Substitutions in a minibinder against an LLM class flavin-dependent oxidoreductase

The starting design is a 75-residue, three-helix minibinder that rests all three helices and a loop against an LLM class flavin-dependent oxidoreductase from Acidimicrobiia. Every structure and binding change here is a computational prediction, not an experimental observation.

Target sequence: MADTGRDTPRPRLGVALACGPSDAVALAVEAERAGFDSVWTTEFSWRSATAPMAAIATATDRVAVGSAIAYALGRSPAILAAEARDIDELSDGRLILGLGSAQPARIRRWLGTDPTDIPARVTEVIESVRALWNLGEDPVSYYGRHVRVDIEATSGAYPPRRRDVPILLAAVNRRMLRVAGAVADGLIAHPIVDGSALRELVRPTLDAAAGSAGRTTAPLVAAMVIVVVDGDEERARRNAASQIAFYAQHPAYEPLMAHYGFVGASASIRDAASRGDWDAAVAAVPDPMIDRLSVAGPAGLVKARINARMEASGCDTLILHTPSMLMSDPHARASGDPSSTYRQHASRLIDAFAVSPRR

Starting binder: SEEEAKKLAEKFYEKLRQLYKDFFDKFEGKDKWDVDDDDYWEFDDKKEDLIMDYKKKGGNKFVVDFNLMLLDEVR

A model of the two together, with the target as the first chain:
């Protein structure tokens, strides 16, 4: 009997690698040995998503190698397309190209590009990247409002490993969700989007855009969740709360806070943060918010809670996200204490999900 | 001086609180899911301008770095 819905099996399990390239490679090898299905690099102001993906591709044999995310506007479409096909070749077809726009202020000030008309710019990046994957003996031309490509292949050009590398787009607001549904192969959901927000806020917009674009299958969804594994449950919860406060203080996430019933909490978090009182901002994250937007505690508790989320998720992949605030916590940075580093927590998370003895 | 540094930080946070207030007042009673990307861009740009002005005036490095970090979360 043909399956006519989005009746998918239990989601695949991924892990985010929000760290520098040496740690990302080491953690990717650990994750593969532990039985994870995918690993996902990140991009920040001082490091790229794509260079570590190339290294991971050669250091691993099985895991999907994704970005969550690479900046869609951080490099020319020609270079992005070339990097993607190189990583896909090196990995023998395991690349998942996850793109995001970054915050608009960072687009202007850090990337040096125009931060206006983001939905159209990202659309044209995706479309032109796909056109560029047809570059071989034939030229490629793409003439959009913002992206213009007119390139001939040189003698000796060869076809990419795949012309249909999956492209996922990170999106929060409706306009970017429409781009993800219409143009990308699917979505990377923000870490504070839970199963209910995915079903009730995200899917309606995402799927409608896909339908309007003539797609016959539902867009893929890679969901993310904040996870902290720590034998000290109160410390785990505080670290998770720090990451939640980091997101919740920004106005772009207020619609999510309204959906969850946390607008009072987000207002208190924002008020404390705007006074420079980060300890108060983290303390303003109530227990129900920690419980809903994260999984924090000893390994056994974390495993049970994540397994329950996978059964109810409504996504194709669930990406476990160690709080990047562990590296960026101003208090930890001021102390110079590497023992509270991202690497230790990420490795602990990976070990908690190991399905067989590592050799 | 310590008193001058404290007053500078207080002015920075006062402006930051006002920036948040102005944004939420502008969209009071509106569906925030429909807020234009350009309005978020303007908010983030003004926030970074406040941080950079504070830095130029000799603002505390920890405060500058932390507030810049808060702008980097869209990943």
């Amino acid at each position: 009997m043909a399956d006519t819905g989005r009746d998918t099996p239990r989601p695949r399990l991924g892990v985010a690698l929000a760290c520098g390239p040496s740690d990302a490679v080491a953690l990717a090898v650990e994750a593969e040995r532990a039985g994870f299905d995918s690993v996902w690099t990140t991009e920040f102001s001082w490091r790229s998503a794509t260079a570590p993906m190339a290294a991971i591709a050669t250091a691993t044999d099985r895991v999907a190698v994704g970005s969550a995310i690479a900046y869609a506007l951080g490099r020319s479409p020609a270079i992005l397309a070339a990097e993607a096909r190189d990583i896909d070749e090196l990995s023998d077809g395991r690349l998942i190209l996850g793109l995001g726009s970054a915050q608009p202020a960072r687009i202007r000030r850090w990337l040096g590009t125009d931060p206006t008309d983001i939905p159209a710019r990202v659309t044209e990046v995706i479309e032109s990247v796909r056109a560029l994957w047809n570059l071989g003996e034939d030229p490629v031309s793409y003439y959009g409002r913002h992206v213009r490509v007119d390139i001939e292949a040189t003698s000796g050009a060869y076809p990419p490993r795949r012309r249909d590398v999956p492209i996922l787009l990170a999106a929060v607001n409706r306009r970017m969700l429409r781009v993800a549904g219409a143009v990308a192969d699917g979505l990377i959901a923000h870490p504070i989007v839970d199963g209910s927000a995915l079903r009730e806020l995200v899917r309606p917009t995402l799927d409608a855009a896909a339908g309007s674009a003539g797609r016959t299958t539902a867009p893929l969804v890679a969901a993310m969740v904040i996870v902290v594994v720590d034998g000290d449950e109160e410390r785990a919860r505080r670290n998770a709360a720090s990451q939640i406060a980091f997101y919740a203080q920004h106005p772009a996430y207020e619609p999510l806070m309204a959906h969850y019933g946390f607008v009072g909490a987000s207002a208190s978090i924002r008020d404390a943060a705007s006074r420079g009182d980060w300890d108060a901002a983290v303390a303003a994250v109530p227990d129900p918010m920690i419980d809903r937007l994260s999984v924090a505690g000893p390994a056994g508790l974390v495993k049970a809670r994540i397994n329950a989320r996978m059964e109810a998720s409504g996504c194709d992949t669930l990406i476990l996200h160690t709080p990047s605030m562990l590296m960026s916590d101003p208090h930890a940075r001021a102390s110079g204490d590497p023992s509270s580093t991202y690497r230790q927590h990420a490795s602990r998370l990976i070990d908690a999900f190991a399905v067989s003895p590592r050799r | 001086s310590e008193e001058e540094a404290k007053k500078l930080a207080e002015k920075f946070y006062e402006k930051l609180r006002q920036l948040y207030k102005d944004f939420f007042d502008k969209f009071e009673g509106k569906d925030k899911w429909d807020v234009d990307d350009d309005d978020y861009w303007e908010f983030d740009d003004k926030k970074e301008d406040l941080i950079m002005d504070y830095k130029k005036k000799g603002g505390n490095k920890f405060v500058v770095d932390f507030n810049l970090m808060l702008l980097d979360e869209v990943r």

Helix 1 lies along target P251, R270 and S274. The following loop sets W33 against target R174, L201, P255 and L256, with aspartates pairing with target R174 and R175. Helix 2 offers acidic side chains to target R106, R108 and R109, and helix 3 covers target F246, W278 and M325. Each round makes substitutions in the incumbent, the best binder so far, and is judged against it.

Round 1 is Y13F + F62V + L70Y. Y13 touches target S274, R275 and G276, F62 has no consistent partner, and L70 rests on target F246 and W278. The variant comes out far behind in the prediction, and the model cannot place it reliably. Tyrosine may be too bulky at position 70, but the three substitutions cannot be separated.

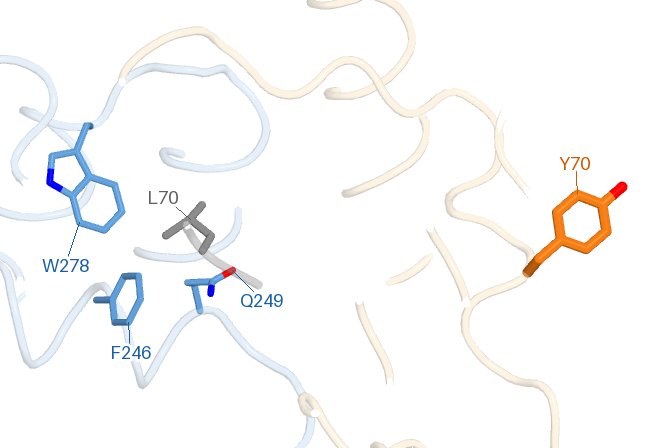
L70Y overlaid on the earlier pose near target F246, Q249 and W278, with the old side chain gray, the new one orange and target residues blue. Only one of the repeated predictions is pictured each time, with dashes for its possible hydrogen bonds; the discussion ignores those that don't recur across predictions.

Round 2 is F66M + M69T. F66 sits against target W278 and M325, while M69 grazes target F246 and M325. By the model, this variant is far less likely to bind. No dependable pose emerges, so contacts offer no explanation, though changing both residues may loosen helix 3's hold on this hydrophobic patch.

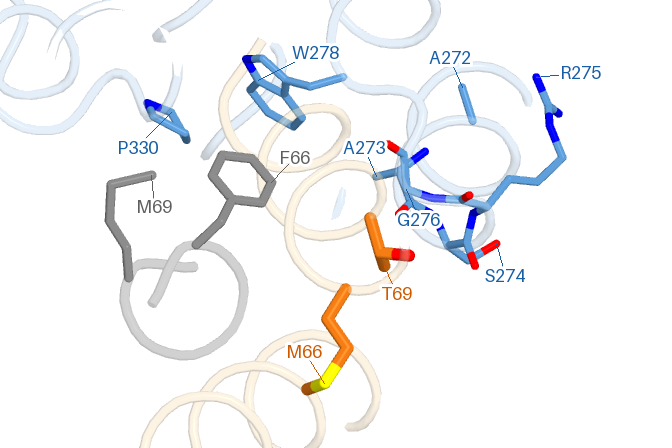
F66M + M69T overlaid on the earlier pose, with target G276, W278 and P330.

Round 3 tries K32L + E48D. K32 lies against target E254 and P255, and E48 forms salt bridges with target R106 and R109. The prediction is about level, so the starting design stays. L32 keeps the same neighbors, and the shorter D48 holds target R109 while trading R106 for A105. Such similar contacts may be why little changes.

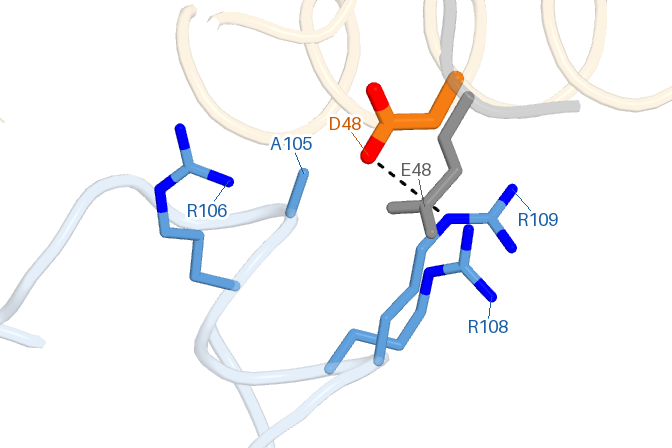
E48D beside target A105, R106, R108 and R109.

Round 4 is R17K + W33F. R17 touches target S274, and W33 spans target R174, L201, P255 and L256. The pair is computed to be strongly unfavorable, with no trustworthy placement on the target. A smaller ring plausibly fails to fill tryptophan's site, although W33F is not tested alone.

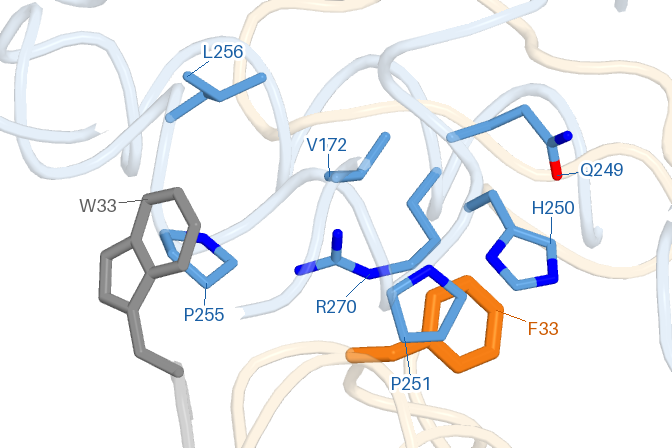
W33F overlaid on the earlier pose, with target V172, P255 and L256.

Round 5 makes one substitution, F62E, at a helix 3 position with no lasting target contact. It comes out ahead in the prediction and becomes the incumbent. E62 has no steady partner either. Elsewhere, L70 gains a backbone hydrogen bond to target Q249, while D45 and E48 lose salt bridges to target R109 and R106 respectively. The benefit seems indirect, and the contacts do not clearly explain it.

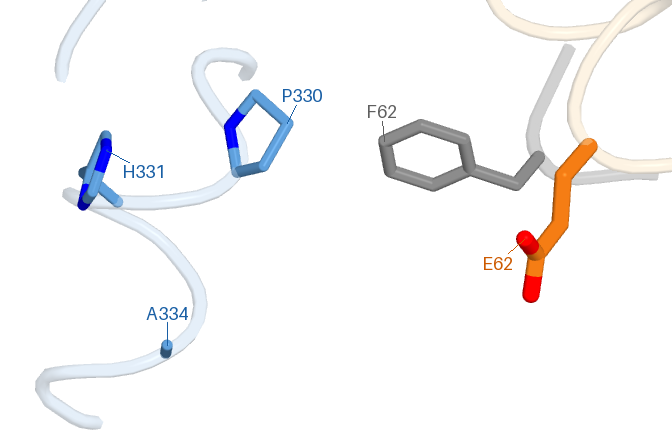
F62E with target P330, H331 and A334.

Round 6 is Y40N, replacing a helix 2 ring that rests on target P251 and A252. The computed result is essentially unchanged, and Y40 stays. N40 touches only target A252, which suggests the ring's contact with the proline is dispensable.

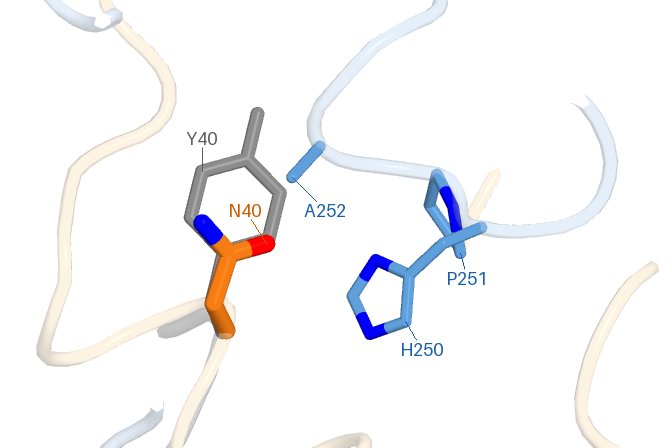
Y40N beside target H250, P251 and A252.

Round 7 tries D44R, where the aspartate hydrogen-bonds to target H250. The variant is much less likely to bind, by the model, and has no reliable pose. Arginine probably loses that bond while adding bulk and positive charge near the target's arginine-rich helix.

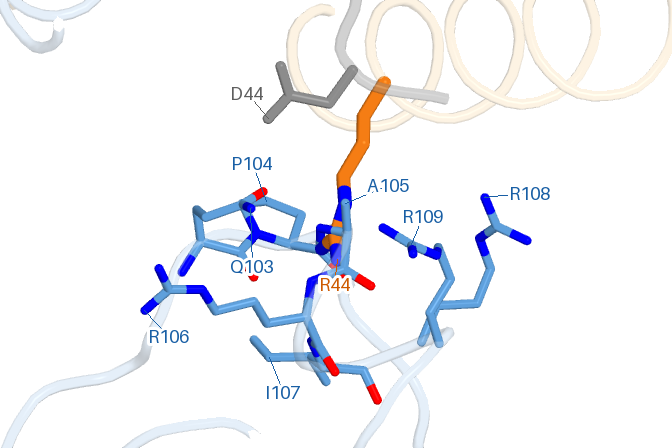
D44R overlaid on the earlier pose, with target Q103, R106, R108 and R109.

Round 8 combines D37E + W41Y + E73Q. D37 hydrogen-bonds to target N173, W41 lies on target P104 and P115, and E73 touches target F246. The set is computed to be favorable, and all three carry forward. E37 keeps its bond and also reaches target I118 and M176. Y41 hydrogen-bonds to target R108, and Q73 bonds to the backbone of target F246 and touches H250. Binder D34 also moves from target R174 to R175 and R178. Glutamine can donate a hydrogen bond where glutamate cannot, which may help, but no single substitution can take the credit.

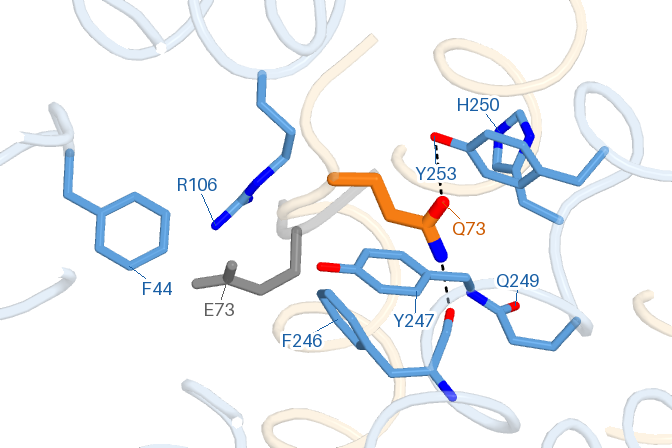
E73Q among target F246, Y247, H250 and Y253.

Round 9 is Y40K + F66Y. Y40 contacts target P251 and A252, and F66 now contacts target W278. The variant falls far behind the incumbent in the prediction. Y66 still meets target W278, but K40 only brushes its surroundings, and D34 loses its links to target R175 and R178. Since asparagine is tolerated at 40, losing that ring is an unlikely explanation. Lysine's charge or the new hydroxyl at 66 could be responsible.

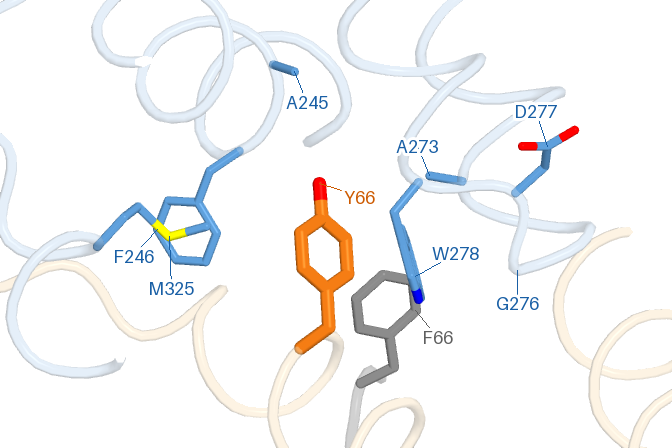
F66Y near target G276, W278 and M325.

Round 10 tries R75W at the binder's C terminus, which skims target G100 through P104, V172 and Y253, among others. It roughly ties in the prediction and is not kept. W75 settles on target V172, while D34 loses its bonds to target R175, so gains and losses may cancel.

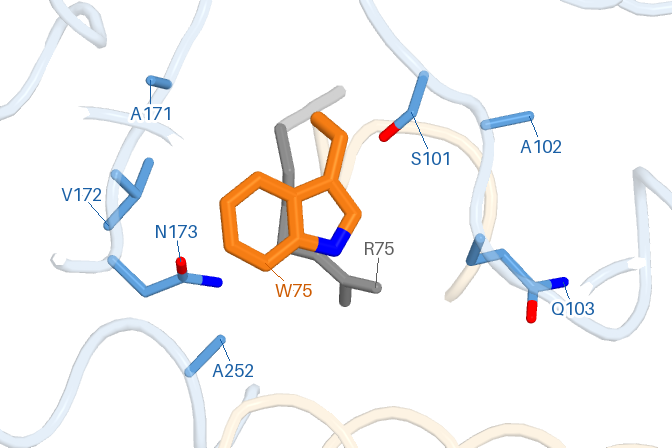
R75W near target A102, Q103, V172 and A252.

Round 11 is F24L, changing a helix 1 ring that covers target P251, E254 and R270. The substitution is computed to be unfavorable. Of those partners L24 keeps only E254, and binder Y20 loses its hydrogen bond to target Q249. Leucine appears too small to span the same surface.

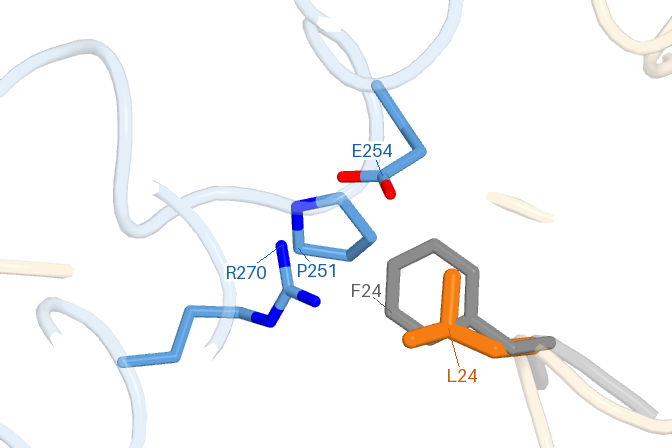
F24L beside target P251, E254 and R270.

Round 12 tries L70K. The leucine nestles against target F246, Q249 and W278, with a backbone hydrogen bond to Q249. By the model, the variant is less likely to bind. K70 still touches both aromatic residues but loses target Q249, and binder M69 comes off target F246. A charged side chain probably suits this largely nonpolar site poorly.

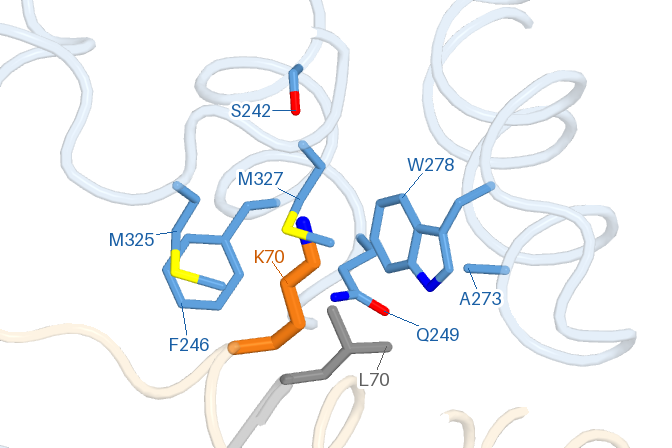
L70K among target F246, Q249, A273 and W278.

Round 13 pairs R17K + F66M. R17 now only grazes target D271, S274 and R275, and F66 rests on target W278. The pair comes out ahead in the prediction and gives a new incumbent. K17 hardly meets the target, whereas M66 contacts target G276, W278 and P330. Binder N67 gains a hydrogen bond to the backbone of target S274, and L70 reaches target A273. Flexible methionine may let helix 3 seat better, though neither substitution is isolated. This also casts suspicion on M69T and W33F in rounds 2 and 4, bearing in mind that the background differs.

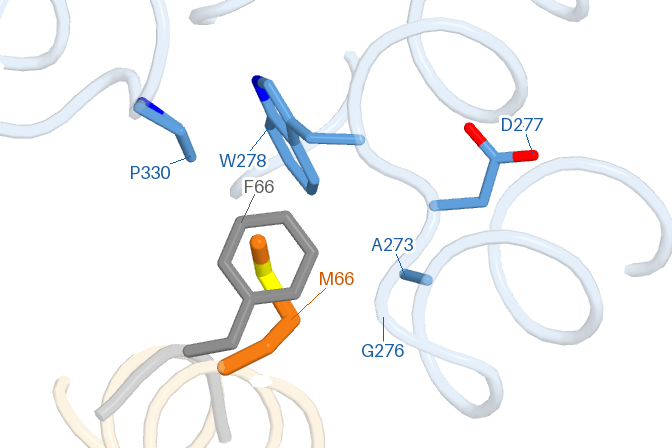
F66M beside target A273, G276, W278 and P330.

Round 14 is Y13F + K32L + R75W. Y13 lies on target S274 and R275, K32 brushes target P255, and R75 now hydrogen-bonds to target Q103 and touches Y253. The combination comes out behind in the prediction. F13 keeps its neighbors and L32 meets target E254 and P255. W75 lies against target A102, Q103, P104 and A252 without the hydrogen bond, while D34 and V35 lose their links to target R178 and N173 respectively. Lost polar contacts may outweigh the added packing, but the cause cannot be assigned to one substitution.

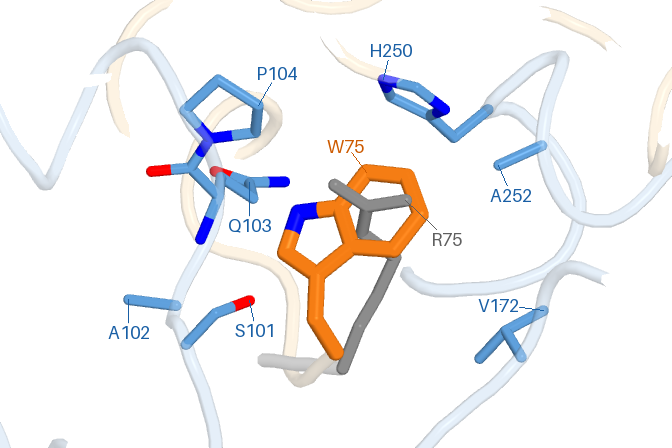
R75W with target A102, Q103, P104 and A252.

The best design is therefore the round 13 incumbent, carrying R17K + D37E + W41Y + F62E + F66M + E73Q. By the model, it is far more likely to bind than the start, and its interface is predicted with confidence.

Final binder: SEEEAKKLAEKFYEKLKQLYKDFFDKFEGKDKWDVDEDDYYEFDDKKEDLIMDYKKKGGNKEVVDMNLMLLDQVR

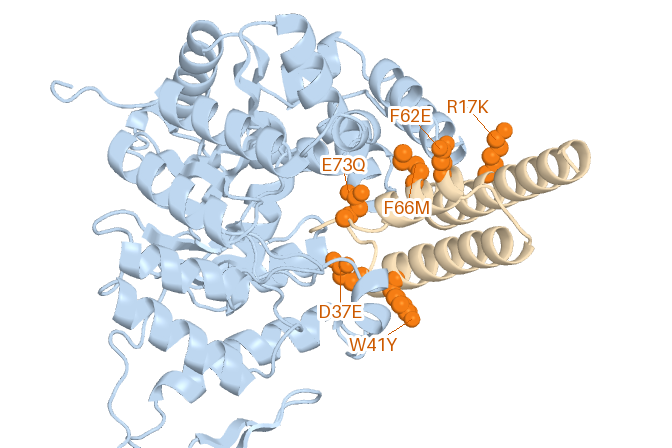
The whole final complex, with the target pale blue, the binder pale orange and side chains that differ from the start as orange spheres.

For this target, the predictions favor an acidic binder face flanked by well-fitted hydrophobic anchors. D31, D34 and D36 pair with target R174, R178 and R175, while D45 and E48 pair with target R108 and R109, and D44 bonds to target H250. The anchors are an aromatic ring at 24, probably tryptophan at 33, and M66, M69 and L70 around target F246 and W278. The hydrogen-bonding side chains E37, Y41 and Q73 are favored as a group, M66 together with K17, and glutamate over phenylalanine at the noncontacting position 62.

The predictions tolerate asparagine at 40, K32L + E48D, and R75W on its own, without rewarding them. They argue against arginine at 44, lysine at 70 and shrinking F24 to leucine. Y13F, W33F, Y40K, F62V, F66Y, M69T and L70Y also deserve caution, though each is computed to be unfavorable only alongside other substitutions.